An isoleucine on one of the target's strands lies at the heart of this binding site, among other nonpolar side chains and beneath the nanobody's CDR3 loop. The target is a GFA family protein from an unclassified Bradyrhizobium, and its sequence may represent a single domain.

Target: MNDGGKSEELHEGGCLCGAVRFRTVGAPIKVTVCHCPLCQRTSGSAFTVELIFLRKAVGFEGAPSSTYTYRSPDHGRLLHYNFCPTCGTRLGVTLERFPTLQIIYAGVYDDPSWVKPDSHIFTRSAAAWTLLPEDVDCFSANMMDEQGNPQKPLARKVW

Starting nanobody: QVQLVESGGGSVQAGGSLRLSCAASGRTDSLKYMAWFRQAPGKERENVAVIFSSGDETYYAESVKGRFTISRDNAKNTVYLQMNSLKPEDTAVYYCAADSDLSSVFFNPNRIDYWGQGTQVTVSS

This is the structural model for those sequences.
Amino acid sequence: MNDGGKSEELHEGGCLCGAVRFRTVGAPIKVTVCHCPLCQRTSGSAFTVELIFLRKAVGFEGAPSSTYTYRSPDHGRLLHYNFCPTCGTRLGVTLERFPTLQIIYAGVYDDPSWVKPDSHIFTRSAAAWTLLPEDVDCFSANMMDEQGNPQKPLARKVW
Amino acid sequence: QVQLVESGGGSVQAGGSLRLSCAASGRTDSLKYMAWFRQAPGKERENVAVIFSSGDETYYAESVKGRFTISRDNAKNTVYLQMNSLKPEDTAVYYCAADSDLSSVFFNPNRIDYWGQGTQVTVSS
């Protein structure tokens, strides 16, 4: 966003060992928490926190990251996971479905305290002990169906 | 505060070409993208192509990839859609769209702020 006289937001991060570094310019398009089984397995956690950027907004520096390519059996499309080959830290992922986007994981920023999730997806597979927020959209599956149409978020009750 | 005006629609035989234009006016400096959507009778409006204001990056729907090209002239605030190898399935009203929120084109097209009035493209077999 260009609002006259303000610099674009800049945030930096990298892998555990410091070999792979990155910077992001401007706010992410979306910050989503993904609860799908693939995200659970690949992170070793209940979910991933994913910052979605245009690729041009992300600059990688230092040693090059390695890529692991996985074809989803559910939809047949490729995911390209970025990680540090020295220490194994997972930095992000790019998607065949949206080739202009780069996802960065929240935990690899030097200071992730500014990160603010605005959605949750695949909540149908959320761990039973995970509390889902009431103040952002939560989706049983993805935000869009396979045809690219928006899906409806879950209705939330306030007790 | 932003006005979008499409032009260049018309009728053409299958295999032909058309070039659509979308001129933007008003407060265009905050726009993050311009895009083309289309709507065939009885169908939902679908994204066709996107061009982002941060660079020359583009996105295309699979049904048009390799046949359509989106481009822009920043001096004129105009975006073009070159449509080659047209098929009867491309028959639709084509709409120009723009927004200052990048998330709308990817995740919530129903909330896109600015739309043109549309231009008809008809492809006969």

Residues are numbered sequentially along each chain, without an antibody numbering scheme. All structures and binding effects here are computed predictions, not measurements. Each round alters the parent, the best design up to that point.

## Round 1: E57N, Y59F, F106W

In the binder's CDR2, E57 touches target K56 and Y59 touches target F98. In CDR3, F106 rests against the target's F98 and L101.

Together, the replacements are predicted to weaken binding greatly, and the parent stays. No reliable complex emerges. A lost charge, a lost hydroxyl or a bulkier ring could each be responsible.

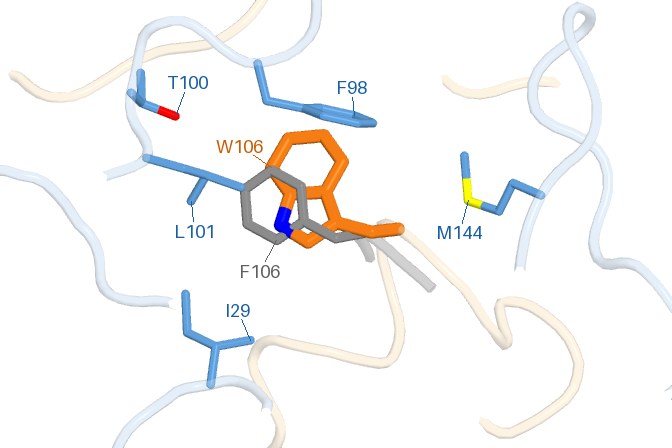
F106W laid onto the parent's pose, with the old side chain gray, the new one orange, and target I29, F98 and L101 blue. Only one of the repeated predictions is pictured each time, with dashes for its possible hydrogen bonds; the text counts only contacts that most of the models share.

## Round 2: L102F

Binder L102, in CDR3, lies against the target's strand residues I29 and L54.

Predicted affinity falls with phenylalanine, so leucine is kept. The variant's placement is uncertain. Since both side chains are hydrophobic, shape is the likelier problem: a flat ring may fit poorly where a branched chain sits well.

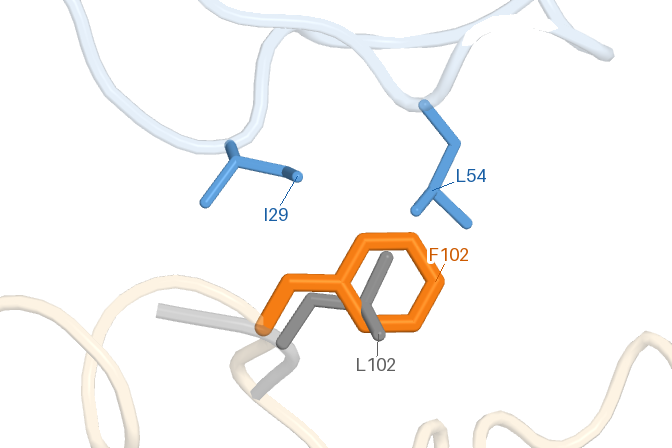
L102F beside target I29 and L54.

## Round 3: P109R

P109, also in CDR3, only grazes target P150.

Arginine is predicted to strengthen binding, and this variant becomes the parent. R109 lies along target N149 and hydrogen-bonds to both it and the backbone of G148. Binder N108 now meets target P150, while binder S103 loses touch with target I29. A long hydrogen-bond donor probably suits this polar target loop, which proline cannot engage in the same way.

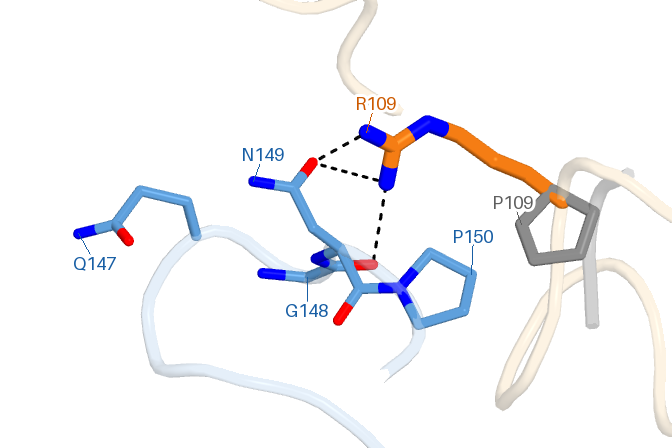
P109R with target G148, N149 and P150.

## Round 4: F52R, E57D, L102Y

CDR2's F52 covers target L54 and T100, E57 touches target K56, and L102 contacts target I29 and L54.

This variant is expected to be a much weaker binder and is dropped. It has no dependable pose. Placing a charge and a large polar ring near target L54 plausibly spoils nonpolar packing, though no single replacement can be blamed.

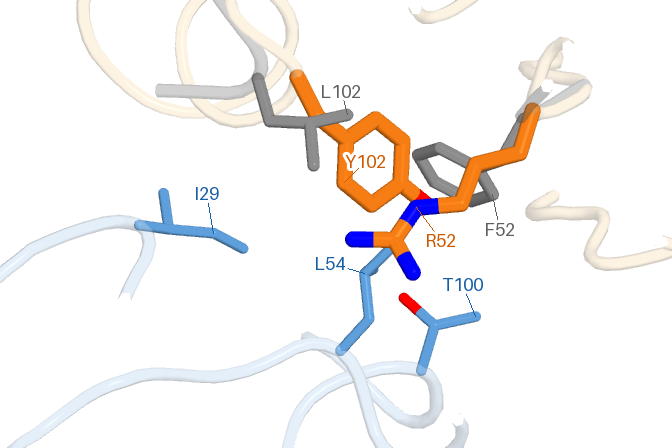
L102Y and F52R laid onto the parent's pose, near target I29, L54 and T100.

## Round 5: E57M, F106Y, R109K

In the parent, E57 meets target K56, and F106 nestles among target I29, L54, F98 and L101. R109 hydrogen-bonds to target G148 and N149.

The combination is expected to reduce affinity, leaving the parent in place. M57 trades K56 for target L54 and T100. Y106 keeps the ring's contacts and adds a hydrogen bond to T100. K109 still bonds to N149, but no longer lies along it or bonds to G148. The losses may outweigh the gains, a reminder that a new hydrogen bond need not improve a design.

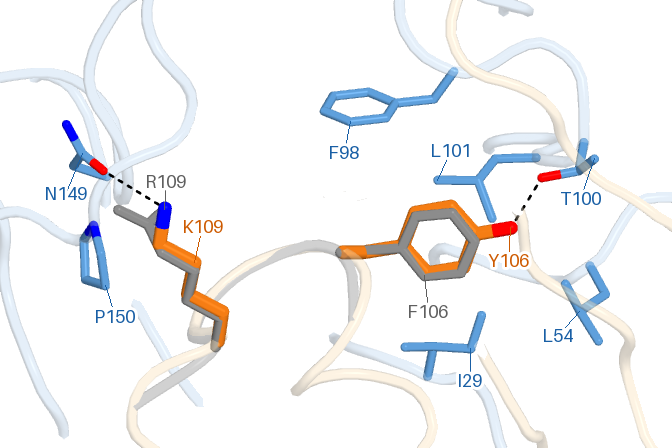
F106Y and R109K with target L54, F98, T100, L101 and N149.

## Round 6: F107V

The ring of binder F107 spans target I29, K30, I52 and M144, from the strands to a neighboring loop.

Valine is predicted to be strongly deleterious and is not kept. The complex cannot be modelled with confidence. Although hydrophobic, valine is probably too short to bridge these residues.

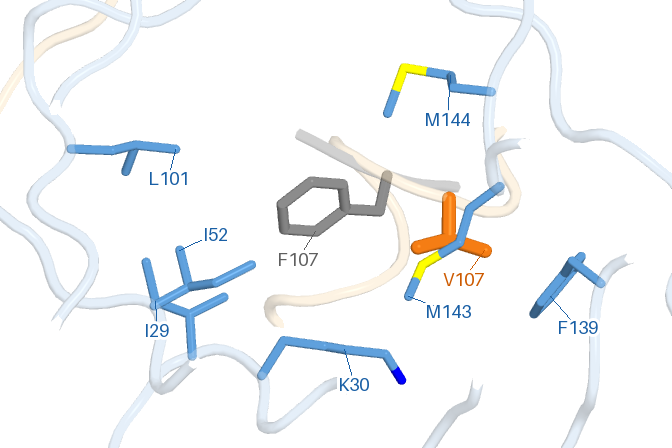
F107V among target I29, K30, I52 and M144.

## Round 7: F107S

The same phenylalanine, set against target I29, K30, I52 and M144, now becomes serine.

Predicted affinity falls sharply, and F107 remains. Again there is no trustworthy pose. With a small nonpolar and a small polar residue faring alike, the likely requirement is a large hydrophobic surface.

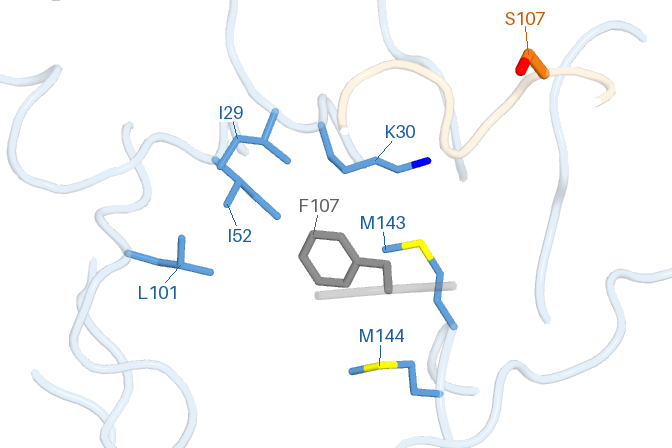
F107S laid onto the parent's pose, near target I29, K30, I52 and M144.

## Round 8: S103W

S103 is a small CDR3 residue that touches target K30 in the parent.

Tryptophan is predicted to weaken binding severely, so the parent stands. The variant finds no well-defined position on the target. There may be too little room for an indole beside this strand.

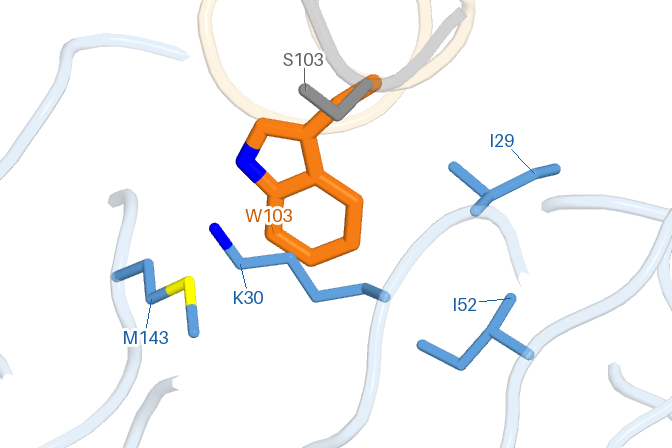
S103W near target I29, K30 and I52.

## Round 9: S103R

Arginine takes the place of the serine next to target K30.

A large drop in affinity is predicted, and the replacement is discarded. Without a credible pose, the cause is open. Bulk would explain both this result and tryptophan's, and repulsion from K30 could add to it.

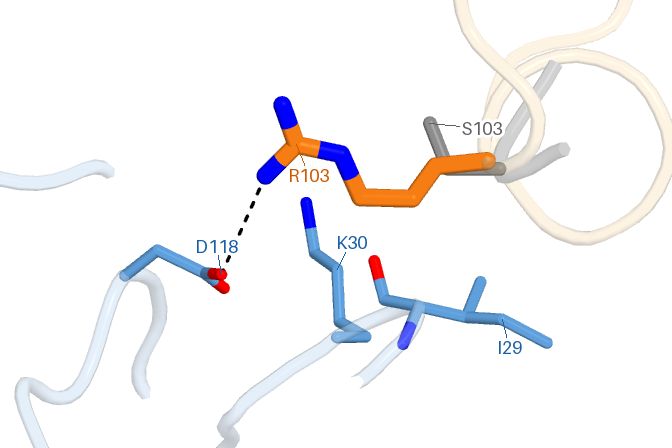
S103R with target I29, K30 and D118.

## Round 10: N108V

Binder N108, in CDR3, leans on target P150.

The valine variant is expected to be a far weaker binder and is set aside. Its binding mode is unresolved, and the proline contact does not explain the result. Perhaps the CDR3 backbone needs a conformation that asparagine allows and branched valine resists.

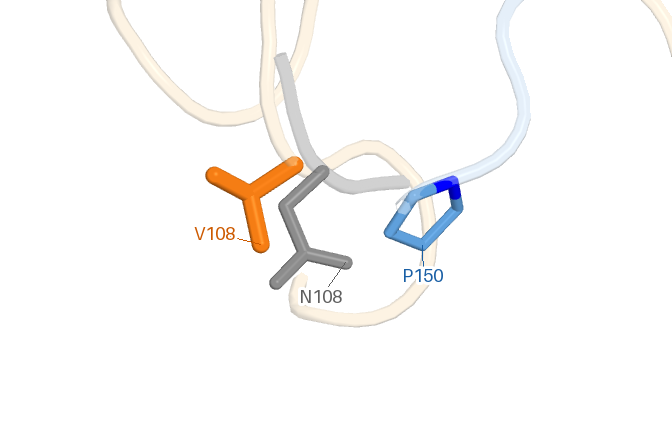
N108V beside target P150.

## Round 11: Y59Q

In the current parent, Y59 of CDR2 rests against target P99.

Glutamine is expected to enhance affinity and is carried forward. Q59 retains P99 and also reaches target T100, forming hydrogen bonds that include one to its backbone. A flexible amide, able to donate and accept, seems to match this loop better than a rigid ring.

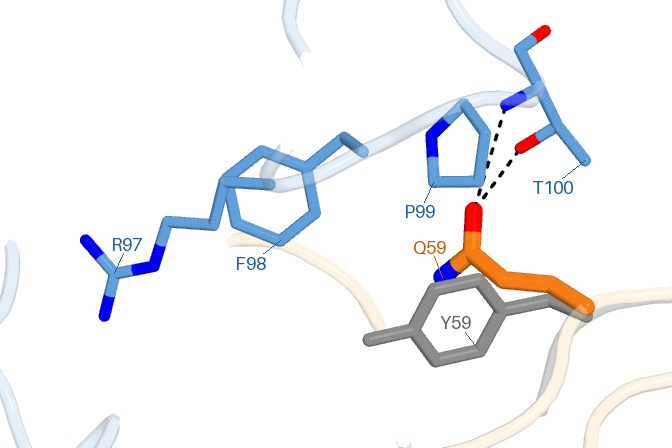
Y59Q with target F98, P99 and T100.

## Round 12: S103A

This replacement removes the hydroxyl from binder S103, the neighbor of target K30.

The change is predicted to be roughly neutral, and the parent keeps serine. A103 still touches K30. Small size therefore appears to matter more here than the hydroxyl.

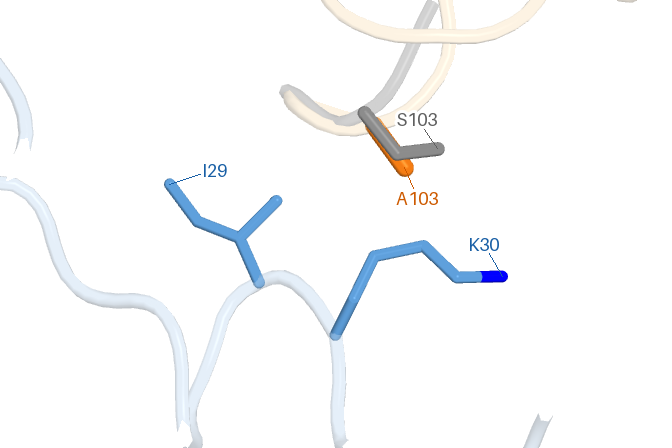
S103A beside target I29 and K30.

## Round 13: F52V, Q59G, L102T

Binder F52 contacts target L54 and T100, Q59 touches P99 and bonds to T100, and L102 lies over I29 and L54.

Shrinking all three is predicted to be highly deleterious, and none is retained. No convincing complex forms in the prediction. The interface probably loses both nonpolar surface and hydrogen bonding, in shares that cannot be separated.

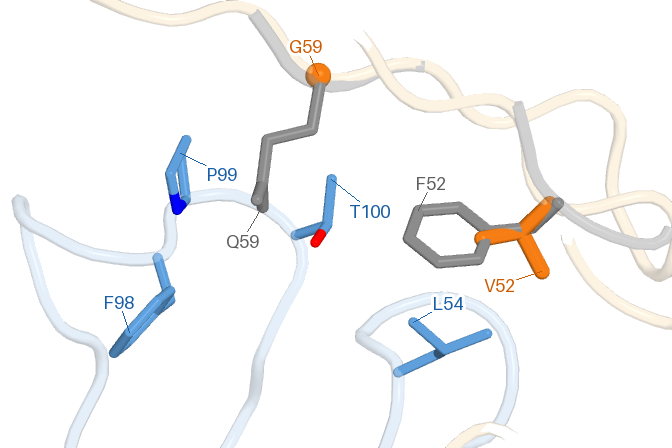
Q59G and F52V laid onto the parent's pose, near target L54, P99 and T100.

## Round 14: G55Y, E57D, D113A

In CDR2, G55 just brushes target K56, while E57 lies against that lysine and hydrogen-bonds to its backbone. D113, in CDR3, has no lasting contact with the target.

Predicted affinity rises, and the new parent carries all three replacements. Y55 rests against the target's helical K56 and A57. D57 keeps the K56 contact without the backbone bond, and A113 stays clear of the target. The ring's added surface is a plausible source of the gain, but it is never tested alone.

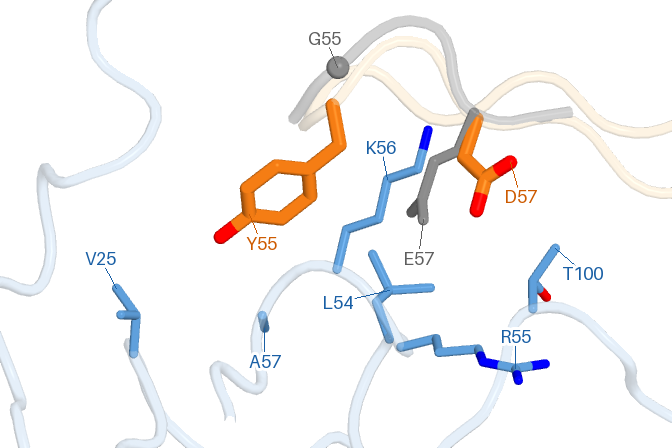
E57D and G55Y with target L54, K56 and A57.

## Round 15: L102F, S103D, N108D

Within CDR3, L102 meets target I29 and L54, S103 meets K30, and N108 meets P150.

The set is expected to reduce affinity greatly, so the parent is unchanged. The pose is too uncertain to show whether D103 pairs with K30. L102F was already unfavorable alone, and the aspartates may add the cost of burying charge.

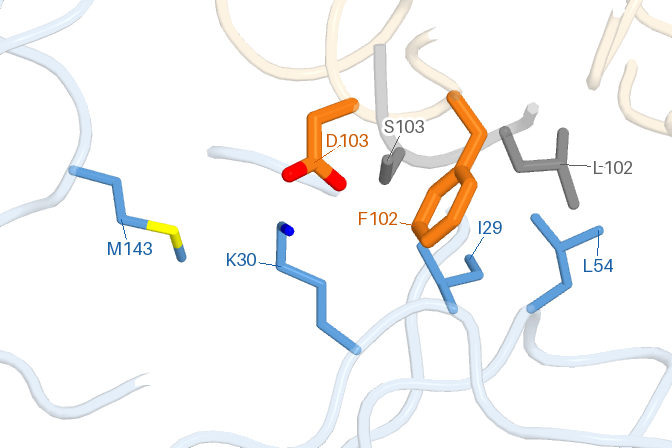
L102F and S103D near target I29, K30 and L54.

## Round 16: S103A

Alanine is tried in the newer parent, where S103 still touches target K30.

Predicted affinity is essentially unchanged, and serine stays. A103 preserves the K30 contact, while binder N110 loses its contact with target P150, apparently at little cost. The hydroxyl again looks dispensable.

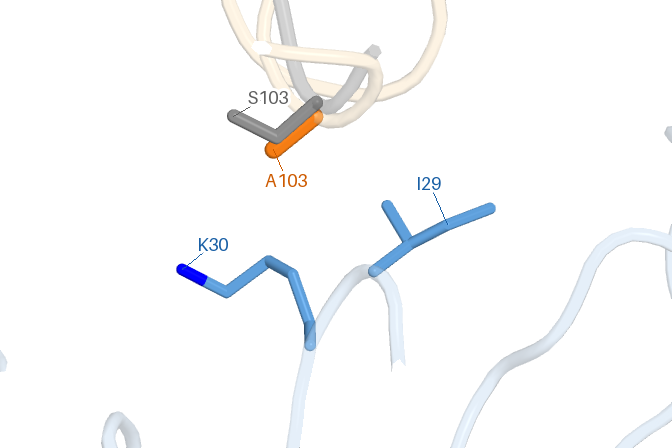
S103A next to target I29 and K30.

## What this target wants

The best design comes from round 14 and carries G55Y, E57D, Y59Q, P109R and D113A. It is expected to be a much stronger binder than the starting nanobody, and its interface is modelled with confidence.

Final nanobody: QVQLVESGGGSVQAGGSLRLSCAASGRTDSLKYMAWFRQAPGKERENVAVIFSSYDDTQYAESVKGRFTISRDNAKNTVYLQMNSLKPEDTAVYYCAADSDLSSVFFNRNRIAYWGQGTQVTVSS

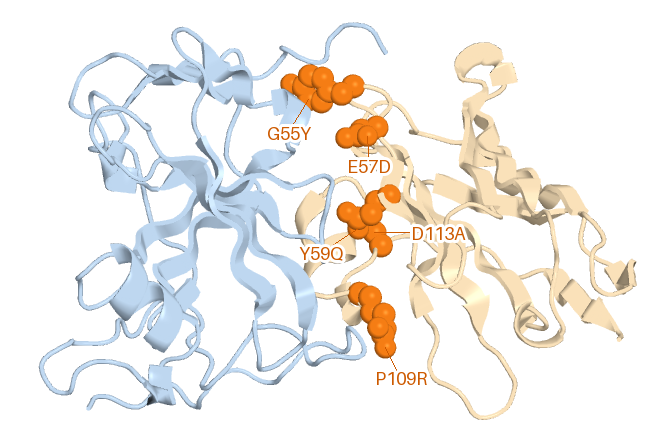
The final complex, with the target pale blue, the binder pale orange, and side chains that differ from the start as orange spheres.

The predictions favor keeping a hydrophobic core of binder F52, L102, F106 and F107 over target I29, I52, L54, F98 and L101. The clearest preferences are for a large ring at 107 and for leucine over phenylalanine at 102. Positions 52 and 106 change only in combinations, so their evidence is weaker. Position 103 should stay small, as serine or alanine, and 108 does better as asparagine than valine.

Around this core, the predicted gains come from side chains that reach further partners. Arginine at 109 hydrogen-bonds to target G148 and N149, and glutamine at 59 to target T100. Tyrosine at 55 covers target K56 and A57, although it shares its credit with D57 and A113. The predictions argue against shrinking F107, crowding position 103, or assuming that a larger hydrophobic residue will fit the core better.